# Mutating a minibinder against a cyanobacterial polyketide cyclase family protein

The target is a protein from Cyanobacteriota, or possibly one domain of it, annotated as "polyketide cyclase / dehydrase and lipid transport".

Target sequence: MNATEKANSIEVATKIAAIASLFKHQFPIAKADLSPWADDSCTRELVDPDSIDISFNFPGVNKNITSRSVLLQIRFYEGKLIGIESSGFGYQGKQWSLSTVENWEFVGDFPPNEVFANKLRRVYRDIFELFQAN

The binder is a helical miniprotein of 75 residues.

Starting binder sequence: NIYSIFISIVLELADKMDKLAPSGGLSYEEIFSIVKDDLEEALKKFDGPESKEAREALEREFDKLSRYYSYFYNQ

Modelled complex:
Amino acid sequence: MNATEKANSIEVATKIAAIASLFKHQFPIAKADLSPWADDSCTRELVDPDSIDISFNFPGVNKNITSRSVLLQIRFYEGKLIGIESSGFGYQGKQWSLSTVENWEFVGDFPPNEVFANKLRRVYRDIFELFQAN
Amino acid sequence: NIYSIFISIVLELADKMDKLAPSGGLSYEEIFSIVKDDLEEALKKFDGPESKEAREALEREFDKLSRYYSYFYNQ
């Protein structure tokens, strides 16, 4: 679900802000999009209502950041984080995906390079630590 | 909604901390003051009685976050 739609309490809003801040710490140039999903009935049927979904757009050109956007889908079950699913997109569509529920591997035709991948893994670990802290 | 505005303000704070403080001129306290003023201005749009408690709570949460960022900058 779009993060803007989940942000209906101080507790959730603070967590969303923290997630976006963790991402921007690794990628200062990135711009958070709190509503990555289009507002139509077909899209809403495909979207997990229990996730917090945020996209990050990369303006400009960077040799180490080869995606135009990165989607984060933070999955919850009964209020607890159970995993993160992430995808990278370019001008020609989806480049790669990763699931922390599986094996933390980037899968796809155009996976991120080592520098980009290491920064992304840092974000994913930091998000897990955020939700394990009291 | 009011909570989306809060998130945008915290992202502005993170942006300013990464871009402006190392380049000179402003202290981190001055940056906190600028962004706090932006938060207060943005929250004026939500001046109804139903929003009062949320506005006050969000201002308190911003103050907590600004202390957190000040700690990391001063190390």
């Amino acid at each position: 679900m779009n993060a803007t739609e989940k942000a209906n309490s101080i507790e959730v809003a603070t967590k969303i802000a923290a997630i976006a801040s963790l991402f921007k710490h690794q990628f200062p140039i990135a711009k958070a999009d709190l509503s990555p999903w289009a507002d139509d009935s077909c899209t809403r049927e495909l979207v997990d209502p229990d996730s917090i979904d945020i996209s990050f757009n990369f303006p400009g050109v960077n040799k180490n950041i080869t995606s135009r956007s990165v989607l984060l889908q933070i999955r919850f079950y009964e209020g607890k984080l159970i995993g993160i699913e992430s995808s990278g997109f370019g001008y020609q569509g989806k480049q790669w995906s990763l699931s922390t529920v599986e094996n933390w591997e980037f899968v796809g035709d155009f996976p991120p390079n080592e520098v980009f991948a290491n920064k992304l893994r840092r974000v994913y670990r930091d998000i897990f630590e955020l939700f394990q802290a009291n | 909604n009011i909570y989306s505005i809060f998130i945008s303000i915290v992202l502005e704070l993170a942006d300013k901390m990464d871009k402006l403080a190392p380049s000179g001129g402003l202290s981190y306290e001055e940056i906190f003051s600028i962004v706090k003023d932006d938060l207060e201005e943005a929250l004026k749009k939500f001046d109804g009685p139903e929003s009062k408690e949320a506005r006050e709570a969000l201002e308190r949460e911003f103050d907590k976050l600004s202390r957190y960022y000040s700690y990391f900058y001063n190390q």

The site is mostly helical. It runs from a loop at target Ala7 to Ser9, along a helix bearing Ile10, Ala13, Ala17 and Ser21, to Lys24 and His25, with Lys31 on a nearby strand. The starting binder meets it with helices 1 and 3. All structures and outcomes here come from computational models, and none has been checked by experiment.

Each mutant is made from, and compared with, the working design, meaning the best one so far. Mutated positions always belong to the binder.

## Tyr3 to Asn and Tyr69 to Phe

This pair of mutations is predicted to be severely damaging. In the starting design, Tyr3 of helix 1 lies against target Ala7, Asn8, Ser9, Ile10 and Ala13, while Tyr69 of helix 3 hydrogen bonds to target Ser21. The mutant cannot be placed reliably on the target. Asn lacks the broad ring and Phe lacks the hydroxyl, so either loss could be responsible.

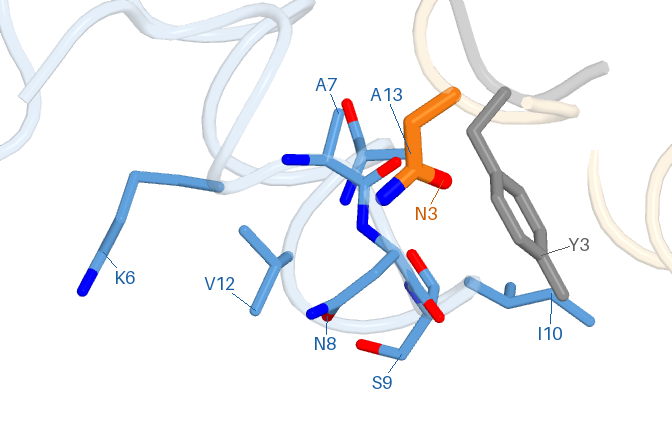
Tyr3 to Asn, overlaid on the earlier pose near target Ala7 to Ile10 and Ala13, with the old side chain gray, the new one orange and target residues blue. Here and below, any dashes link polar atoms that lie close in one sampled model; the discussion ignores those that don't recur across predictions.

## Tyr3 to Trp and Leu11 to Ile

Together these mutations are predicted to be damaging. Trp3 covers the same target residues as Tyr3, and Ile11, in helix 1, keeps the contact with target Ala20 and adds Lys24. Binder Phe6 and Leu58 reach target Ile10 and binder Asp15 leans on Lys24, but binder Asn1 loses its hydrogen bond to the backbone of Ala7. Added contacts evidently need not mean a better fit, though neither mutation can be blamed individually.

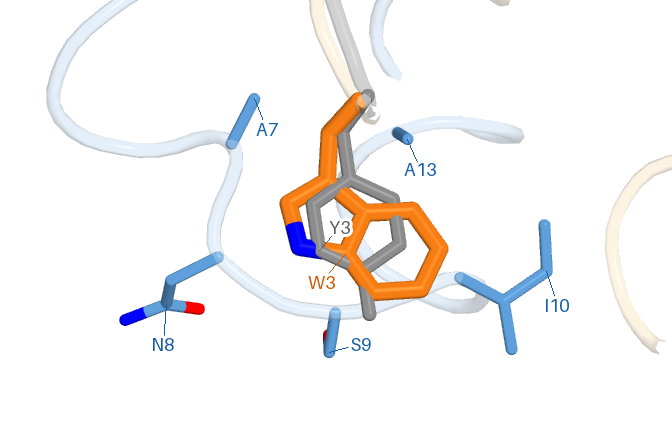
Tyr3 to Trp beside target Ala7, Asn8, Ser9, Ile10 and Ala13.

## Tyr3 to Leu

On its own, Tyr3 to Leu is predicted to be highly damaging. The contacts with the target loop and the start of its helix give way to an uncertain binding mode. Leu is hydrophobic but neither flat nor able to hydrogen bond through its side chain. Since the Trp mutant holds its place and the Asn and Leu mutants do not, this patch seems to need a broad aromatic face.

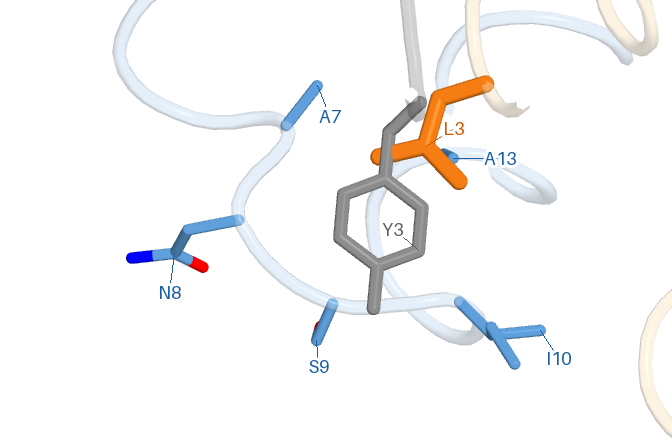
Tyr3 to Leu beside target Ala7 to Ile10 and Ala13.

## Ala54 to Ile

The mutation of Ala54 to Ile is predicted to be advantageous. Ala54, in helix 3, has no consistent contact with the target, whereas Ile54 just grazes target Ile10. Binder Phe6 and Glu53 also settle against Ile10. The larger nonpolar side chain may help enclose this hydrophobic residue, partly through its neighbors. This mutant becomes the working design.

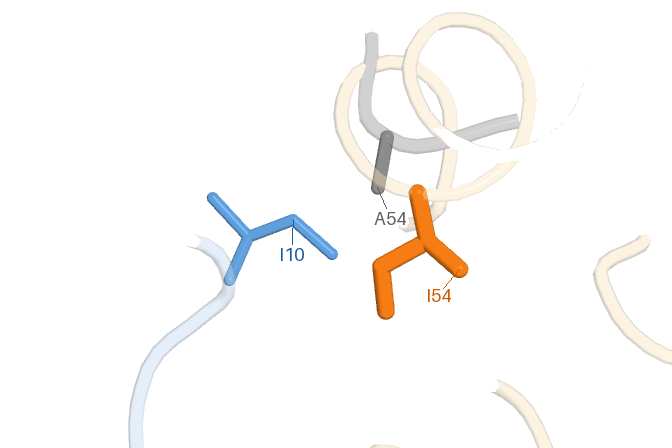
Ala54 to Ile near target Ile10, with the old binder overlaid on the new pose.

## Leu65 to Asn

Changing Leu65 to Asn is predicted to be strongly advantageous. Neither side chain at this helix 3 position touches the target consistently, but the binder shifts its pose. Binder Phe6 and Glu61 now rest on target Thr14, and binder Asp18 on Pro28. The benefit seems to come through this repositioning, although the contacts do not reveal why Asn causes it. Asn65 joins Ile54 in the working design.

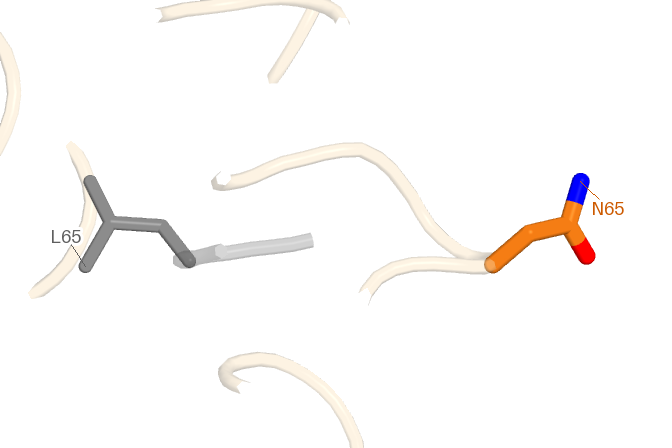
Leu65 to Asn, with the old binder overlaid on the new pose and no target residue close enough to draw.

## Ile7 to Arg

Ile7 to Arg is predicted to be very damaging. Ile7, in helix 1, sits among target Ala13, Ile16, Ala17 and Leu34, and with Arg there the model finds no dependable arrangement of the complex. These target side chains are all nonpolar, so they probably cannot accommodate a long, charged residue that needs water or an acidic partner.

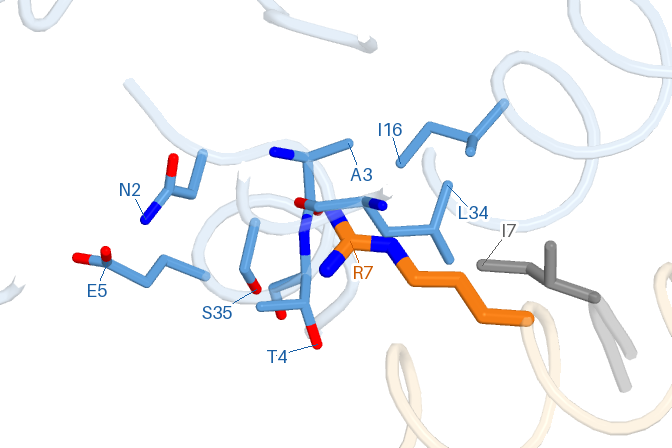
Ile7 to Arg, overlaid on the earlier pose near target Ile16, Leu34, Ser35 and Asn2 to Glu5.

## Leu11 to Arg and Phe62 to Leu

The prediction for this double mutant is heavily damaging. In the working design, Leu11 covers target Ala20, and Phe62 of helix 3 lies on Thr14 and Ala18. The mutant has no well-defined position on the target. Arg11 would bring positive charge near target Lys24 and Lys31, and Leu62 offers less surface than Phe, but this mutant cannot separate the two effects.

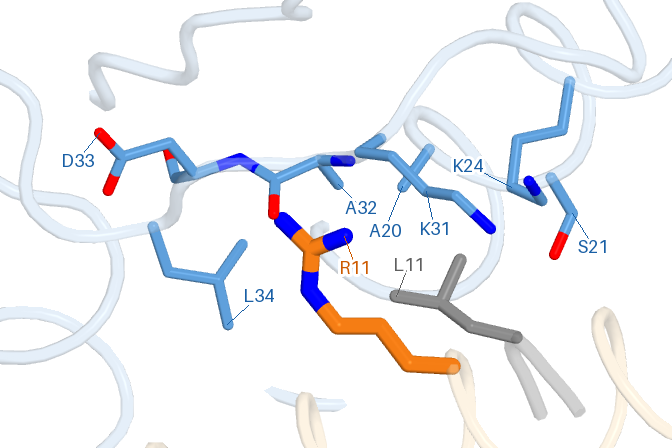
Leu11 to Arg, overlaid on the earlier pose near target Ala20, Ser21, Lys24 and Lys31 to Leu34.

## Phe72 to Ile

Replacing Phe72 with Ile is predicted to be severely damaging. Phe72, late in helix 3, rests against target Ser21, Leu22 and His25, and forms a backbone hydrogen bond with His25. Ile72 keeps no stable contact. Binder Asp18 also leaves target Pro28, Glu61 leaves Thr14, and Arg67 loses its hydrogen bond to the backbone of target Leu130. The ring probably anchors this end of the helix with a reach that Ile lacks.

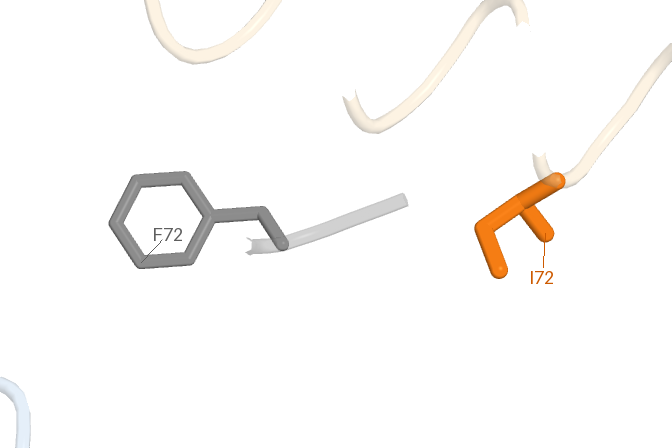
Phe72 to Ile, with the old binder overlaid on the new pose and no target residue near enough to show.

## Tyr68 to Met

Tyr68 to Met is predicted to be tolerated, with essentially no change. Tyr68, in helix 3, contacts target Thr14, Ala18 and Leu130, while Met68 keeps Ala18 and Leu130 and trades Thr14 for Leu22. A flexible, nonpolar side chain appears to serve this largely hydrophobic patch about as well as the ring. The working design retains Tyr68.

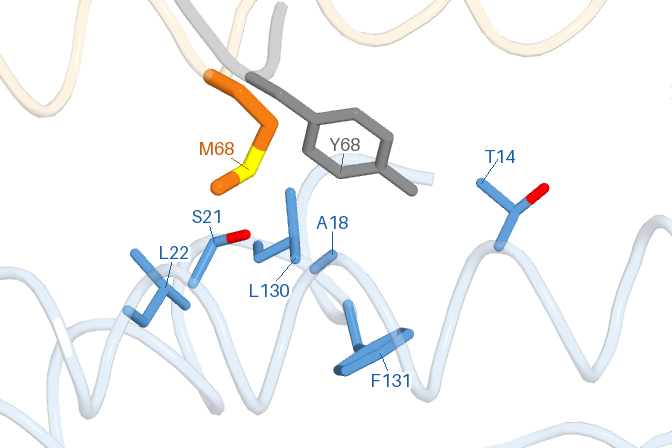
Tyr68 to Met among target Thr14, Ala18, Ser21, Leu22, Leu130 and Phe131.

## Phe62 to Leu

Alone, Phe62 to Leu is predicted to be highly damaging. Leu62 does not maintain the contacts that Phe62 makes with target Thr14 and Ala18. Binder Glu61 also comes away from Thr14, and Arg67 loses both its packing and its hydrogen bond at target Leu130. The ring may be needed to seat helix 3. This mutation could by itself account for the earlier double mutant's decline, leaving the effect of Arg11 unresolved.

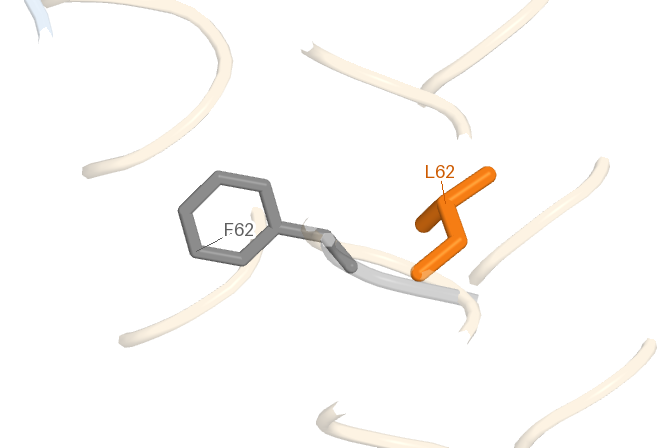
Phe62 to Leu, with the old binder overlaid on the new pose and no target residue within drawing range.

## Ala14 to Val and Ser51 to Tyr

In combination, these mutations are predicted to be advantageous. Ala14, in helix 1, only brushes target Ser21, and Val14 extends that light contact to Lys24 and His25. Position 51 is in a loop and has no lasting target contact as Ser or Tyr.

The pose shifts again. Binder Asp15 gains a salt bridge with target Lys31, Ile54 sits firmly on Ile10, and Asn65 hydrogen bonds to His25. In exchange, binder Glu53 loosens from Ile10 and Arg67 releases Leu130. The new polar pairings may explain the gain, but neither mutation can take the credit alone. Both enter the working design.

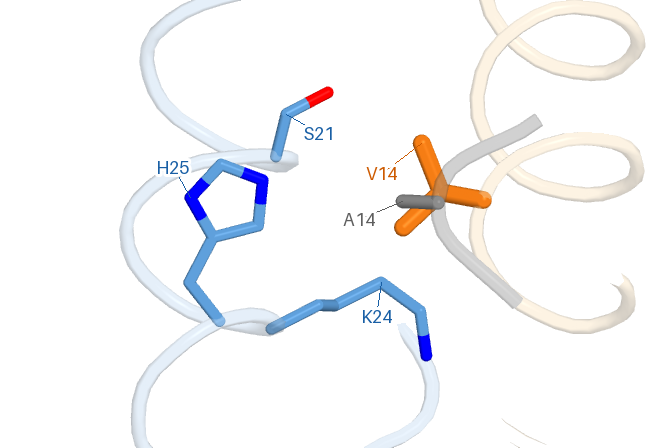
Ala14 to Val beside target Ser21, Lys24 and His25.

## Gly48 to Lys

The loop mutation Gly48 to Lys is predicted to be very damaging. Neither residue engages the target consistently, yet binder Phe6 and Glu61 lose target Thr14, and the salt bridge from binder Asp15 to Lys31 breaks. Gly permits backbone angles that other residues disfavor, so Lys may distort the loop and misalign the helices.

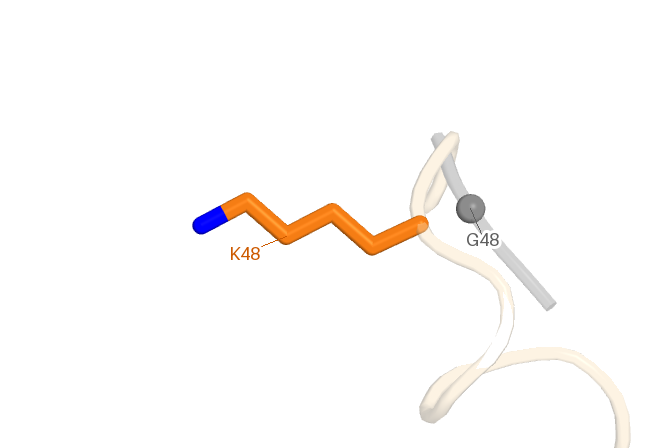
Gly48 to Lys, with no target residue close enough to draw.

## Glu53 to Asp

Shortening Glu53 to Asp is predicted to be tolerated, leaving the design about level. Both side chains at this helix 3 position only skim target Ile10. The charge is preserved and the contact is marginal, which probably explains why length matters little. Glu53 stays.

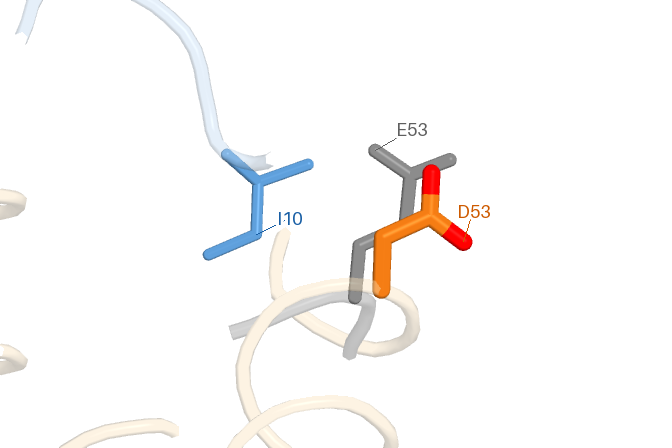
Glu53 to Asp near target Ile10.

## Lys36 to Tyr

For Lys36 to Tyr, the predicted effect is damaging. This helix 2 position has no persistent target contact before or after. Elsewhere, binder Val14 gains packing on target Ser21, Glu53 on Ile10 and Arg67 on Ala18. However, Ile54 slips off Ile10, and both Asn65 and Tyr68 lose their interactions with His25. These losses may outweigh the gains, but the contacts do not show how the mutation triggers them.

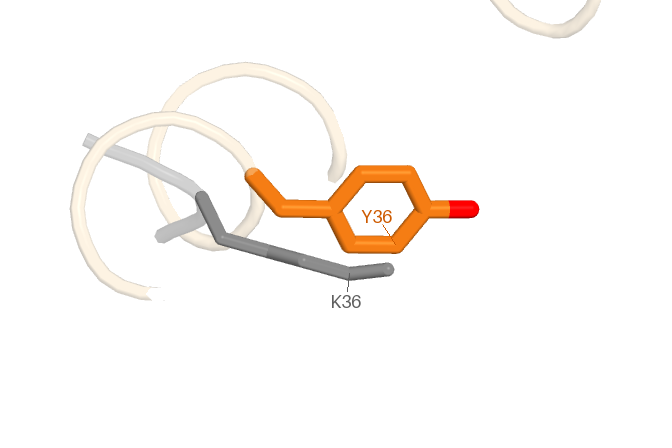
Lys36 to Tyr, with no target residue near enough to show.

## Tyr3 to Ser

Tyr3 to Ser is predicted to be severely damaging. Tyr3 still spans target Ala7 to Ile10 and Ala13 in the working design, and the Ser mutant cannot be docked with any certainty. Ser offers a hydroxyl but very little packing surface. As with Asn and Leu, the missing ring is the likely cause.

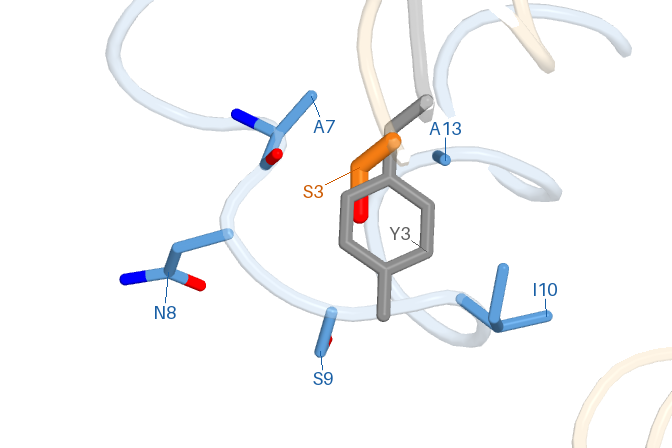
Tyr3 to Ser beside target Ala7 to Ile10 and Ala13.

## Asp18 to His and Lys64 to Ile

These two mutations are predicted to be tolerated, with no clear net effect. Asp18, in helix 1, touches target Pro28, and His18 keeps that contact while stacking against and hydrogen bonding to His25. In helix 3, Lys64 lightly touches target Ala18 and Leu130, which Ile64 does not. Binder Leu11 gains target Lys24 and Tyr68 gains Leu22, but Tyr69 leaves His25 and binder Lys19 approaches the like-charged Lys31. Gains and losses may cancel, and neither mutation is kept.

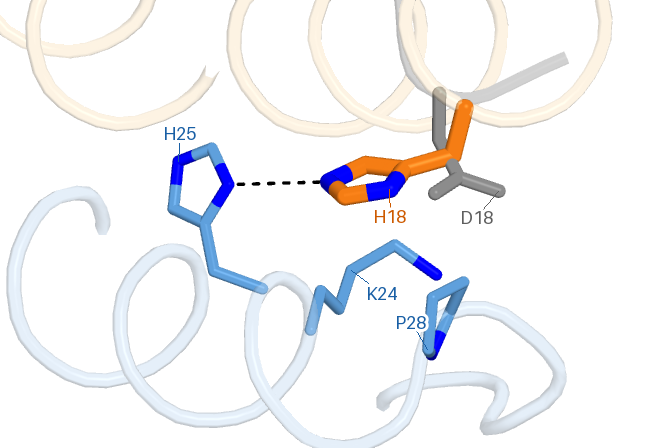
Asp18 to His beside target Lys24, His25 and Pro28.

## The resulting design

The best design overall carries Ala14 to Val, Ser51 to Tyr, Ala54 to Ile and Leu65 to Asn. It is predicted to be far better than the starting binder, and its interface is modelled with confidence.

Final binder sequence: NIYSIFISIVLELVDKMDKLAPSGGLSYEEIFSIVKDDLEEALKKFDGPEYKEIREALEREFDKNSRYYSYFYNQ

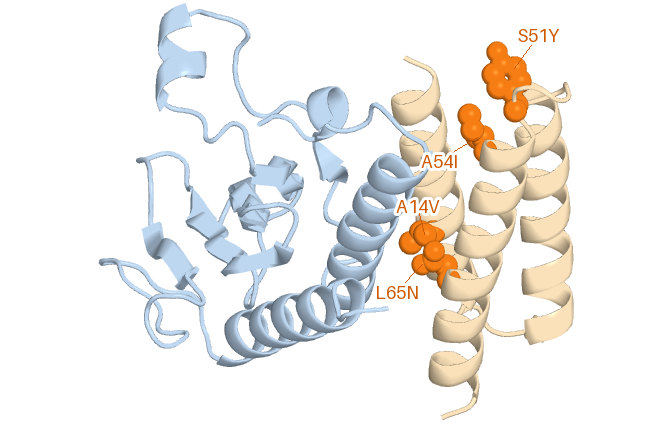
The final complex, with the target pale blue, the binder pale orange and side chains that differ from the start as orange spheres.

## What this target wants from a binder

The predictions favor a helix 1 that lays nonpolar side chains along the target's helix. An aromatic ring at binder position 3, preferably Tyr, covers target Ala7 to Ile10 and Ala13. Binder Phe6 meets Ile10, Ala13 and Thr14, Ile7 fills the patch around Ile16 and Leu34, and Val10 and Leu11 cover Ala17 and Ala20. Polar contacts flank this strip, with binder Ser4 hydrogen bonding to target Thr4 and acidic Asp15 pairing with Lys24 and Lys31.

On helix 3, the models favor nonpolar Ile54 and Ala57 against target Ile10, Glu61 against Thr14, and a polar Asn65 that hydrogen bonds to target His25 alongside the rings of Tyr68 and Tyr69. Met at 68 and Asp at 53 were each tolerated where tried.

The predictions argue against removing the ring at position 3 or placing Arg at 7. They also favor keeping Phe62 and Phe72, which mattered greatly in an earlier pose although neither is among the final steady contacts. Gly48 and Lys36 are best retained too, since mutations away from the interface can disturb how the binder sits on the target.